The target was a HicB-like protein, the antitoxin of a toxin-antitoxin system, and the sequence used may represent a single domain of it. The binding site lay along a helical stretch and extended onto neighbouring strands and loops, combining hydrophobic surface with charged side chains at its margins.

Target sequence: MEVLGICYSFTMKVLNYTVYLQKAPDGGYVVSAPALAGCVTQGESRQEALEMIKDAISVYIASLKKHGENIPTDTAEIEKVSVSV

Starting design, an 86-residue minibinder: MREELVELVRELEREARRPRLDIPRIKRILSRMIPIVEDYARENGREDIKQQIYTLDEYFDQYDDAGLLRRALKWTVKLLKRELGQ

Backbone model:
Amino acid sequence: MEVLGICYSFTMKVLNYTVYLQKAPDGGYVVSAPALAGCVTQGESRQEALEMIKDAISVYIASLKKHGENIPTDTAEIEKVSVSV
Amino acid sequence: MREELVELVRELEREARRPRLDIPRIKRILSRMIPIVEDYARENGREDIKQQIYTLDEYFDQYDDAGLLRRALKWTVKLLKRELGQ
């Protein structure tokens, strides 16, 4: 039983981020992660946009680590409110 | 500085349109852009713009998939053009 194999199994992390999808005027989707400033991408479909933002978040976090910056935690909450106009 | 950044964004846009990506050339353009974008972001309070260029640079460090790299490049160029009124 290798110690390194056990350490990797016990230390694997999954980070969760809220993402915001917006239908673009040109028929695709723009998706962003509010906790990660500037983390925005797009896809031609909802599924593609979600796959693209996952890649973008991974790269963003790798860049934060490379630059010695803290990794923001996801504090976003989504609420709908009603207003009279 | 703004004029130099606009020209570098136009250079990136031209590279994004080539039939095959010239990865070393794109990396050289990014190396010139990064300090300029850092100054621009600091002066304008735009951490998001700084992180956008860092993310693009990291894509070109981590991946060699031309389709993925081209998509990331085109998207970042689009964002920067809108930022600069281009």

All structures were computed, and every change in binding reflects how a predictive model rated the variant's interface, with nothing measured. The binder's third helix lay against target residues Val59, Tyr60, Ala62 and Ser63, flanked by Lys66, His67 and Glu69. Its fourth helix met target Met52 and the strand residues Val30, Val40, Thr41 and Gln42. Each trial mutated the binder and was compared with the working design, the best found up to that point.

The first trial combined Gln51Trp and Thr55Trp. Gln51 had rested on target Tyr60 and hydrogen-bonded to Glu69, while Thr55 had touched Val59. The variant came out far behind in the prediction, with no reliable binding pose. Two indole rings a helical turn apart may have been too bulky, though neither could be blamed individually.

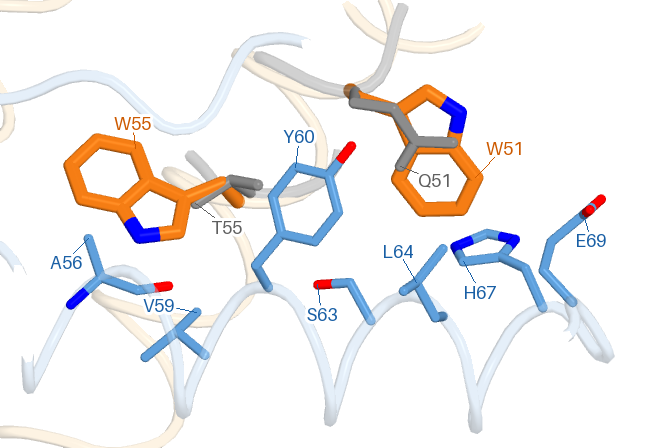
Gln51Trp and Thr55Trp near target Val59, Tyr60 and Glu69, with old side chains in gray, new ones in orange and target residues in blue. The close-ups each come from a single predicted structure, whose polar contacts are dashed; the text follows the consensus of the predictions, so the two can differ.

Glu58Ile replaced a residue that lay against target Val59, Ala62 and Ser63 and formed a salt bridge with Lys66. Predicted affinity fell sharply, and the binder could not be placed with confidence. A wholly nonpolar side chain may have been a poor match for this partly polar spot.

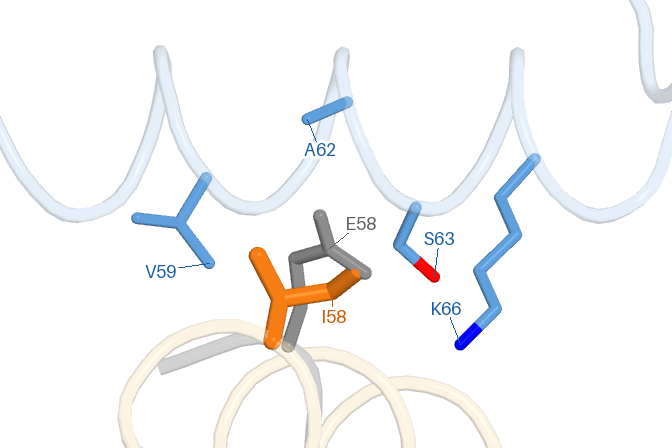
Glu58Ile beside target Val59, Ala62, Ser63 and Lys66.

Glu58Leu exchanged the same glutamate, the partner of target Lys66, for a side chain that branches farther from the backbone. It was predicted to impair binding severely and gave no dependable pose. This suggested that isoleucine's particular shape had not been the only difficulty.

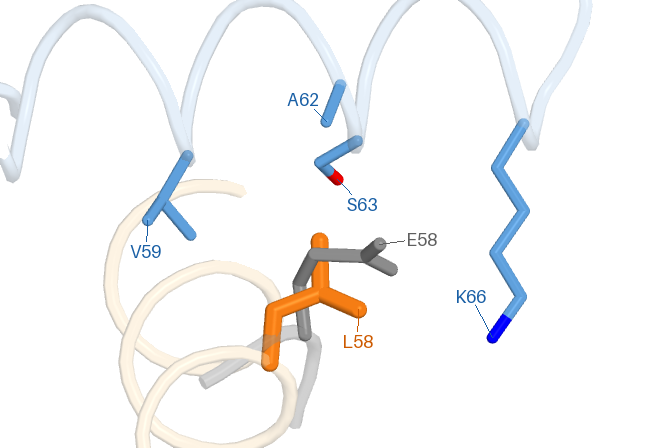
Glu58Leu beside target Val59, Ala62, Ser63 and Lys66.

On the fourth helix, Trp75His altered the residue that covered target Val30, Val40, Thr41 and Gln42 and hydrogen-bonded to the Val40 backbone. The prediction put it far behind, with its placement uncertain. Histidine can donate a hydrogen bond, but its smaller, more polar ring probably could not replace the broad indole surface.

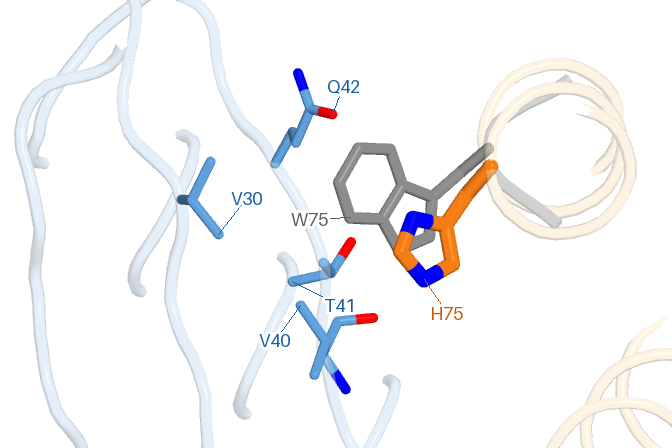
Trp75His against target Val30, Val40, Thr41 and Gln42.

The next trial paired Lys50His with Trp75Val. Lys50 had formed a salt bridge with target Glu69, and Trp75 had covered the strands. Predicted affinity dropped steeply, and no convincing complex emerged. Valine offers neither the reach nor the hydrogen-bond donor of tryptophan, although the loss of the lysine's charge may also have mattered.

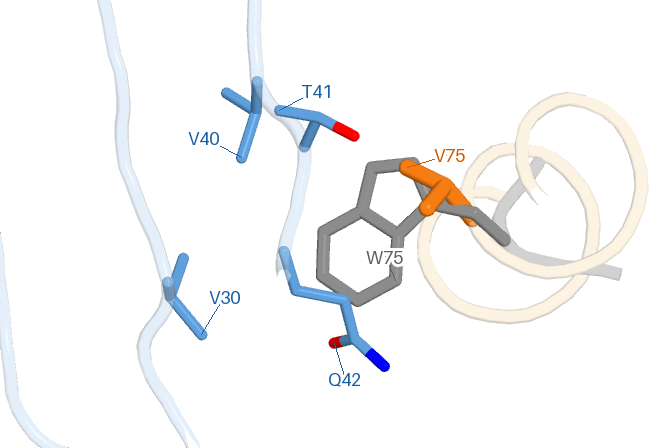
Trp75Val against target Val30, Val40, Thr41 and Gln42.

Glu58Asp shortened the side chain paired with target Lys66, while Arg71Ser removed one that only grazed Glu48 and Met52. Together they were predicted to impair binding greatly, leaving the pose unresolved. Retaining a negative charge at position 58 was thus insufficient here, but either shortening could have been responsible.

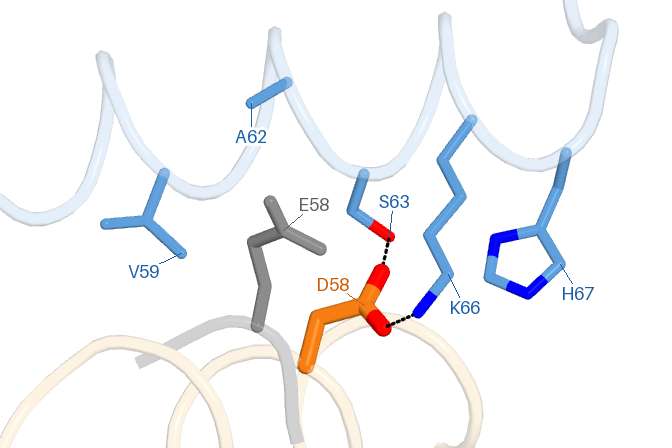
Glu58Asp near target Val59, Ala62, Ser63 and Lys66.

Lys50Phe and Gln52His changed the partner of target Glu69 and a residue resting on Gly38 in a target loop. This variant came out far behind in the prediction and lacked a trustworthy pose. Phenylalanine cannot pair with a carboxylate, and histidine may have fitted the loop less readily than flexible glutamine.

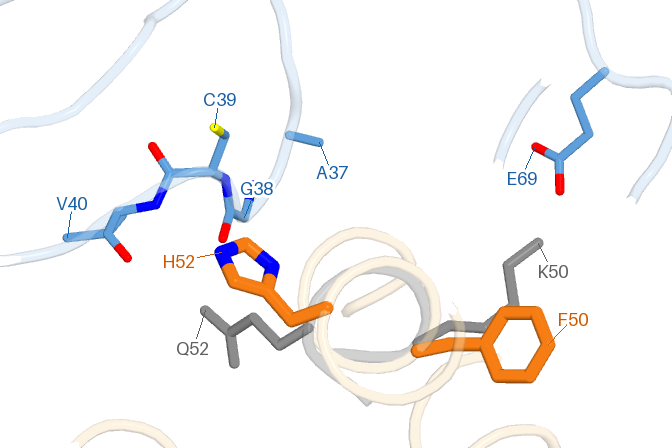
Gln52His and Lys50Phe near target Gly38, Val40 and Glu69, with the variant laid onto the earlier design's pose.

Asp61Ser was tried with Arg71Leu. Asp61 had formed a salt bridge with target Lys66, whereas Arg71 had only brushed Glu48 and Met52. The fall in predicted affinity was large, and the binder had no well-defined position. Each mutation removed a charge near an opposite charge on the target, a plausible cost in either case.

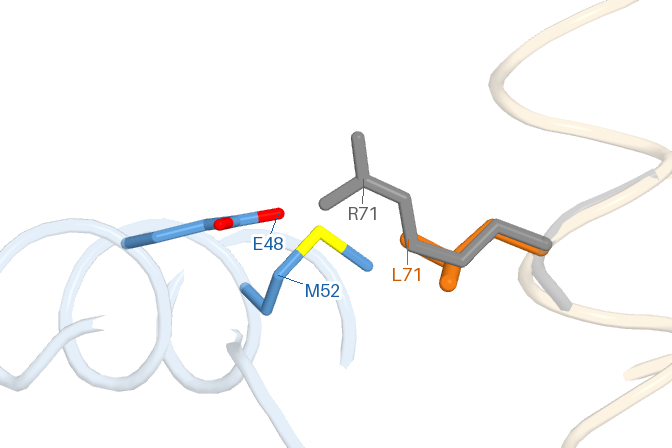
Arg71Leu near target Glu48 and Met52, with the variant laid onto the earlier design's pose.

Gln51Arg changed only the residue that touched target Tyr60 and hydrogen-bonded to Glu69. It was predicted to improve binding and became the working design. Arginine kept the Tyr60 contact, reached Leu64 and formed a salt bridge with Glu69, while binder Lys50 lost its own bridge to that residue. A polar side chain able to lie along the hydrophobic surface and still engage Glu69 appeared to suit this position.

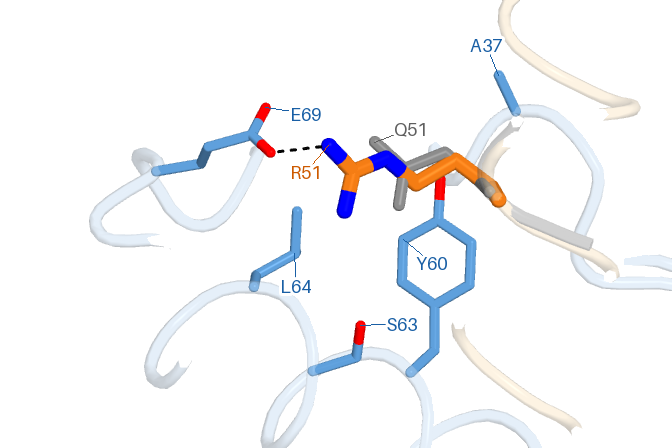
Gln51Arg among target Tyr60, Leu64 and Glu69.

Arg51His and Glu58Thr followed. Arg51 had contacted target Tyr60, Leu64 and Glu69, and Glu58 had touched Val59 and Ala62 while pairing with Lys66. The variant came out ahead in the prediction, and both mutations were carried forward. His51 lay on Tyr60 and hydrogen-bonded to Glu69, and Thr58 touched Val59. Binder Lys50 regained its salt bridge to Glu69, and binder Asp57 formed one with Lys66. Neighbours thus seemed able to take over the charge pairing, although the two mutations' contributions could not be separated.

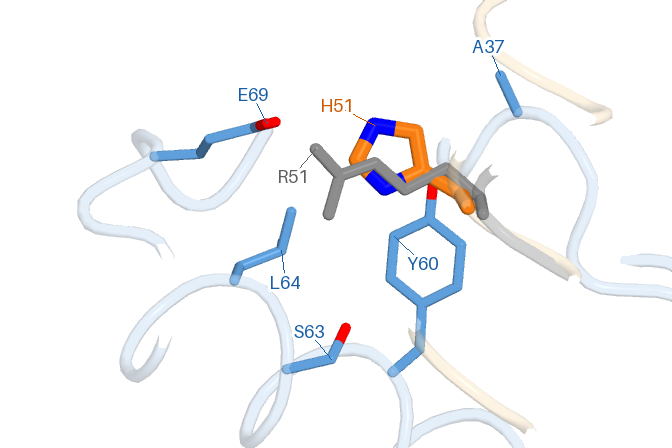
Arg51His among target Tyr60, Leu64 and Glu69.

Tyr54Arg replaced a ring lying against target His67, and Gln62Met replaced a side chain in only slight contact with target Ala62. Predicted affinity rose, making this the working design. Arg54 kept the His67 contact and added a salt bridge to Glu69, while Met62 settled onto target Val59 and Ala62. Elsewhere on the binder, Thr58 reached Ala62 and Ser63, Gln52 hydrogen-bonded to the Gly38 backbone, and His51 lost its hydrogen bond to Glu69. The closer packing along the target helix may have helped, but neither mutation was tested alone.

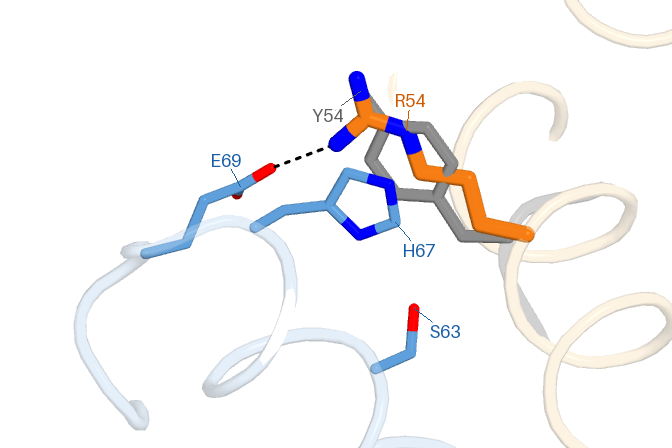
Tyr54Arg near target Ser63, His67 and Glu69.

Lys81Arg altered a fourth-helix residue with no lasting target contact. Predicted binding was essentially unchanged, and the mutation was not kept. Arginine also stayed clear of the target, as might be expected of a conservative exchange outside the interface.

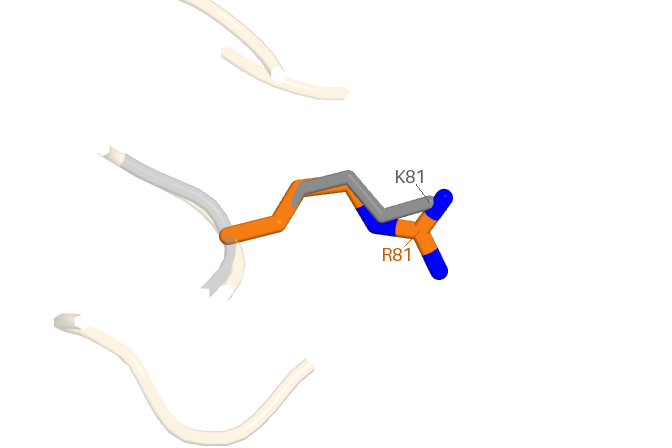
Lys81Arg, with no target residue close enough to be drawn.

Tyr59Val and Trp75Tyr changed two aromatic residues. Binder Tyr59 had touched target Val59 and hydrogen-bonded to the Ala56 backbone, and Trp75 had covered Val40, Thr41 and Gln42 while bonding to the Val40 backbone. The pair came out far behind in the prediction. The new valine still touched target Val59, and Tyr75 touched Val40 and Gln42, but both backbone hydrogen bonds disappeared. Binder Thr58 also lost Ala62 and Ser63, and Arg71 lost Met52. The original rings probably helped seat both helices.

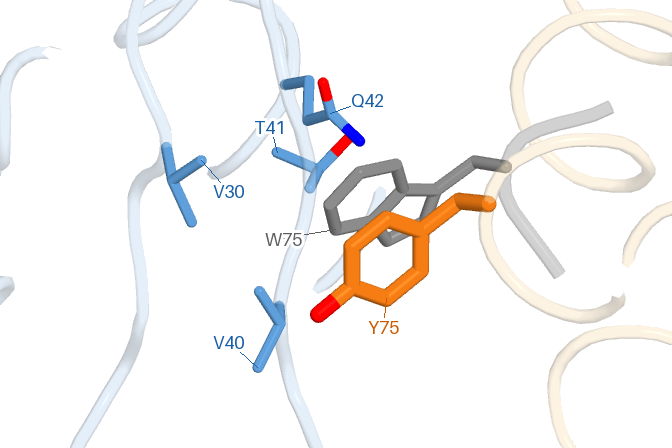
Trp75Tyr against target Val30, Val40, Thr41 and Gln42.

Gln52Trp and Thr58Trp replaced the residue hydrogen-bonded to the target Gly38 backbone and the one lying on Val59, Ala62 and Ser63. They were predicted to impair binding greatly. Trp52 touched Gly38 without the hydrogen bond, and Trp58 contacted Val59, Ala62 and Lys66, which lost its salt bridge to binder Asp57. Binder His51 gained a hydrogen bond to Tyr60 and Leu79 reached Val40, but these apparently did not make up for the lost polar interactions.

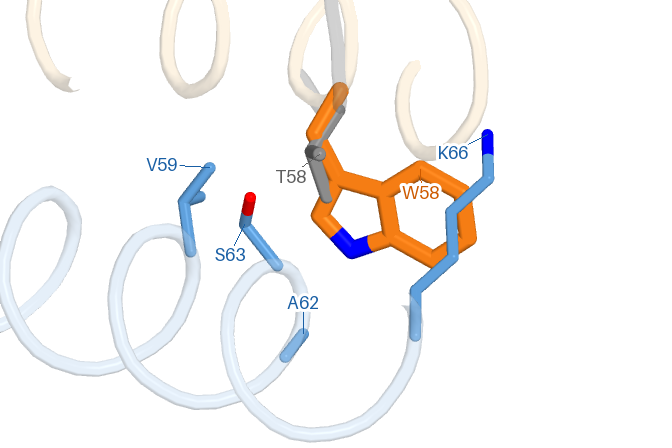
Thr58Trp beside target Val59, Ala62, Ser63 and Lys66.

Val6Ile, in the first helix, was combined with Arg70Met, in the fourth; neither original residue engaged the target consistently. The variant came out about level in the prediction and was set aside. Both new side chains likewise stayed off the target. Binder Leu79 gained contact with Val40 and Gln52 lost its hydrogen bond to Gly38, with no evident net effect.

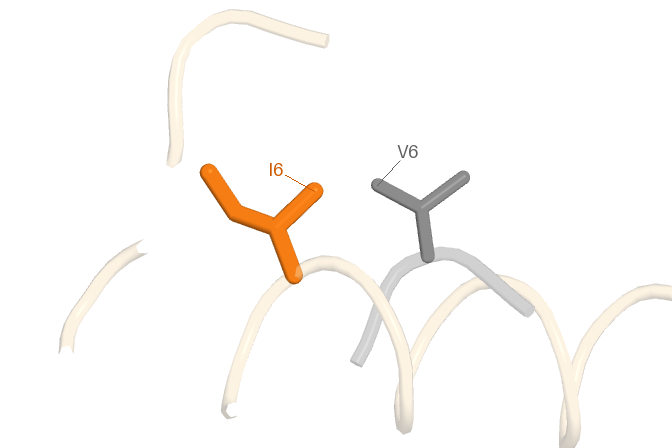
Val6Ile, with no target residue close enough to be drawn.

Lys50Asn and Asp57Arg changed the residues that formed salt bridges with target Glu69 and Lys66, respectively. Predicted affinity fell steeply. Neither replacement held a target contact, and although binder Arg54 gained a hydrogen bond to His67, Gln52 lost its bond to Gly38 and Thr58 slipped off Ala62. Losing both bridges while placing a positive charge near Lys66 was the likely cause.

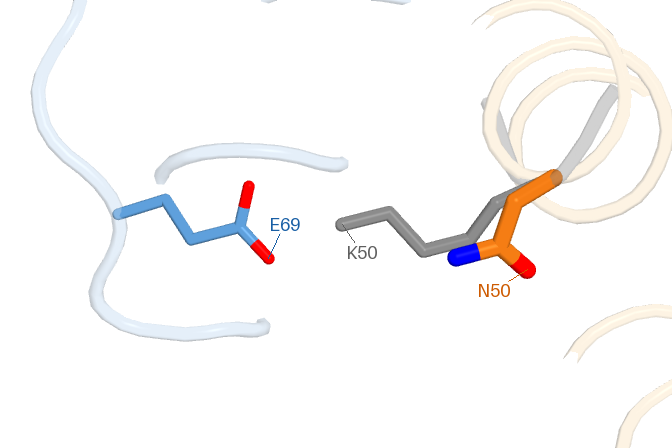
Lys50Asn near target Glu69.

Ser31Gly removed a second-helix side chain that had no sustained contact with the target. It left predicted affinity about the same and was not adopted. Glycine made no contact either, and its tendency to destabilize helices was not apparent in the outcome.

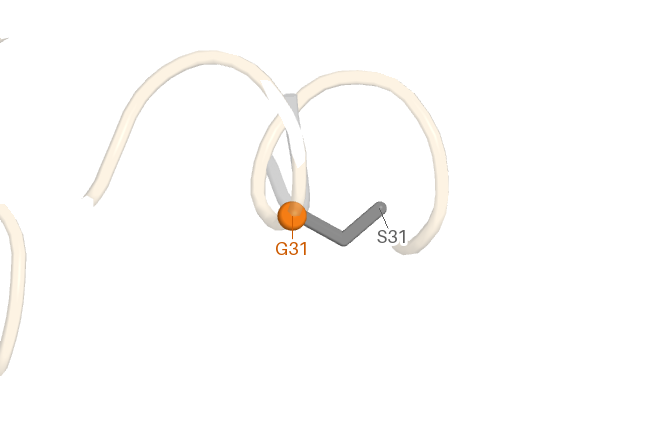
Ser31Gly, with no target residue close enough to be drawn.

His51Tyr and Thr58Tyr enlarged the residues resting on target Tyr60 and on Val59, Ala62 and Ser63. The prediction placed this variant far behind. Tyr51 extended to Leu64 and hydrogen-bonded to Glu69, and Tyr58 extended to Lys66, but binder Lys50 lost its salt bridge and Gln52 its backbone hydrogen bond. The contacts did not clearly explain so large a fall, though the bigger rings may have disturbed the seating of the helix.

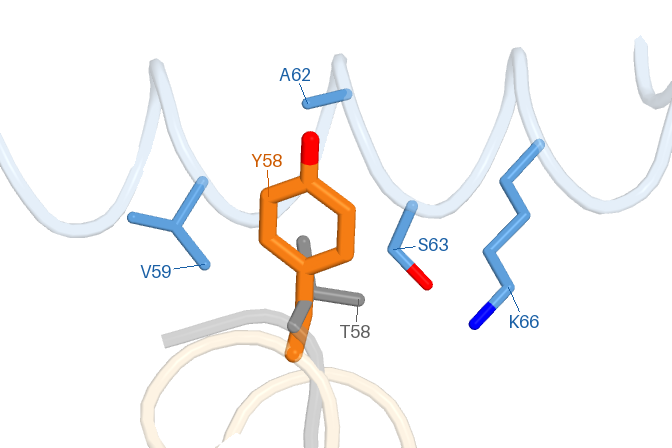
Thr58Tyr beside target Val59, Ala62, Ser63 and Lys66.

Arg54Tyr and Thr58Glu restored two starting residues. Arg54 had touched target His67 and paired with Glu69, while Thr58 had lain on Val59, Ala62 and Ser63. Predicted binding barely moved, so the working design stood. The packing was preserved, with a salt bridge from Glu58 to Lys66 in place of that from Arg54 to Glu69. Binder His51 regained its hydrogen bond to Glu69, and Gln52 lost its bond to Gly38. The two arrangements appeared to be comparable ways of meeting the target's charges.

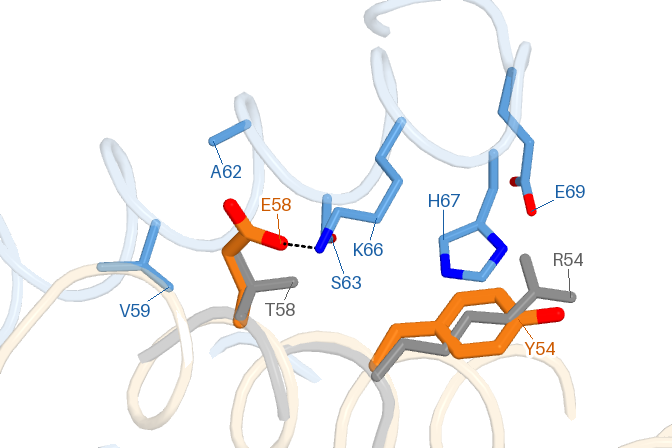
Thr58Glu and Arg54Tyr near target Val59, Lys66, His67 and Glu69.

The best design overall carried Gln51His, Tyr54Arg, Glu58Thr and Gln62Met, all in the third helix. It came out far ahead of the starting design in the prediction, with a confidently modelled interface.

Final design: MREELVELVRELEREARRPRLDIPRIKRILSRMIPIVEDYARENGREDIKHQIRTLDTYFDMYDDAGLLRRALKWTVKLLKRELGQ

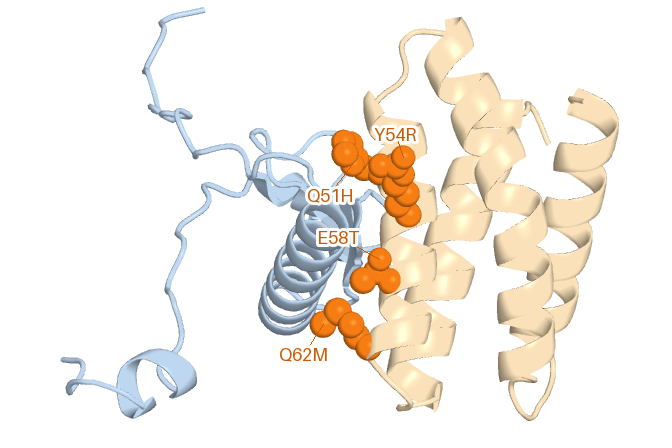
The final complex, with the target in pale blue, the binder in pale orange and side chains that differ from the start as orange spheres.

Against this target, the predictions favored a binder with tryptophan at position 75, covering the target strands and bonding to the Val40 backbone; every variant lacking it fell far behind. Around target Val59, the preferred arrangement used binder Thr55, Tyr59 and Met62, with Tyr59 also bonding to the Ala56 backbone. Binder position 58 accepted threonine or glutamate, and position 51 suited histidine or arginine against target Tyr60. Binder Gln52 lay on target Gly38, and either arginine or tyrosine at position 54 could rest on His67.

At the margins, the predictions favored complementary charges: binder Lys50 and Arg54 toward target Glu69, Asp57 and Asp61 toward Lys66, and Arg71 toward Glu48. They disfavored leucine or isoleucine at position 58 and, on the evidence of paired mutations only, removing these charge pairs without replacement or introducing large aromatic rings at positions 51, 52, 55 and 58. The mutations tried away from the interface offered no predicted gain.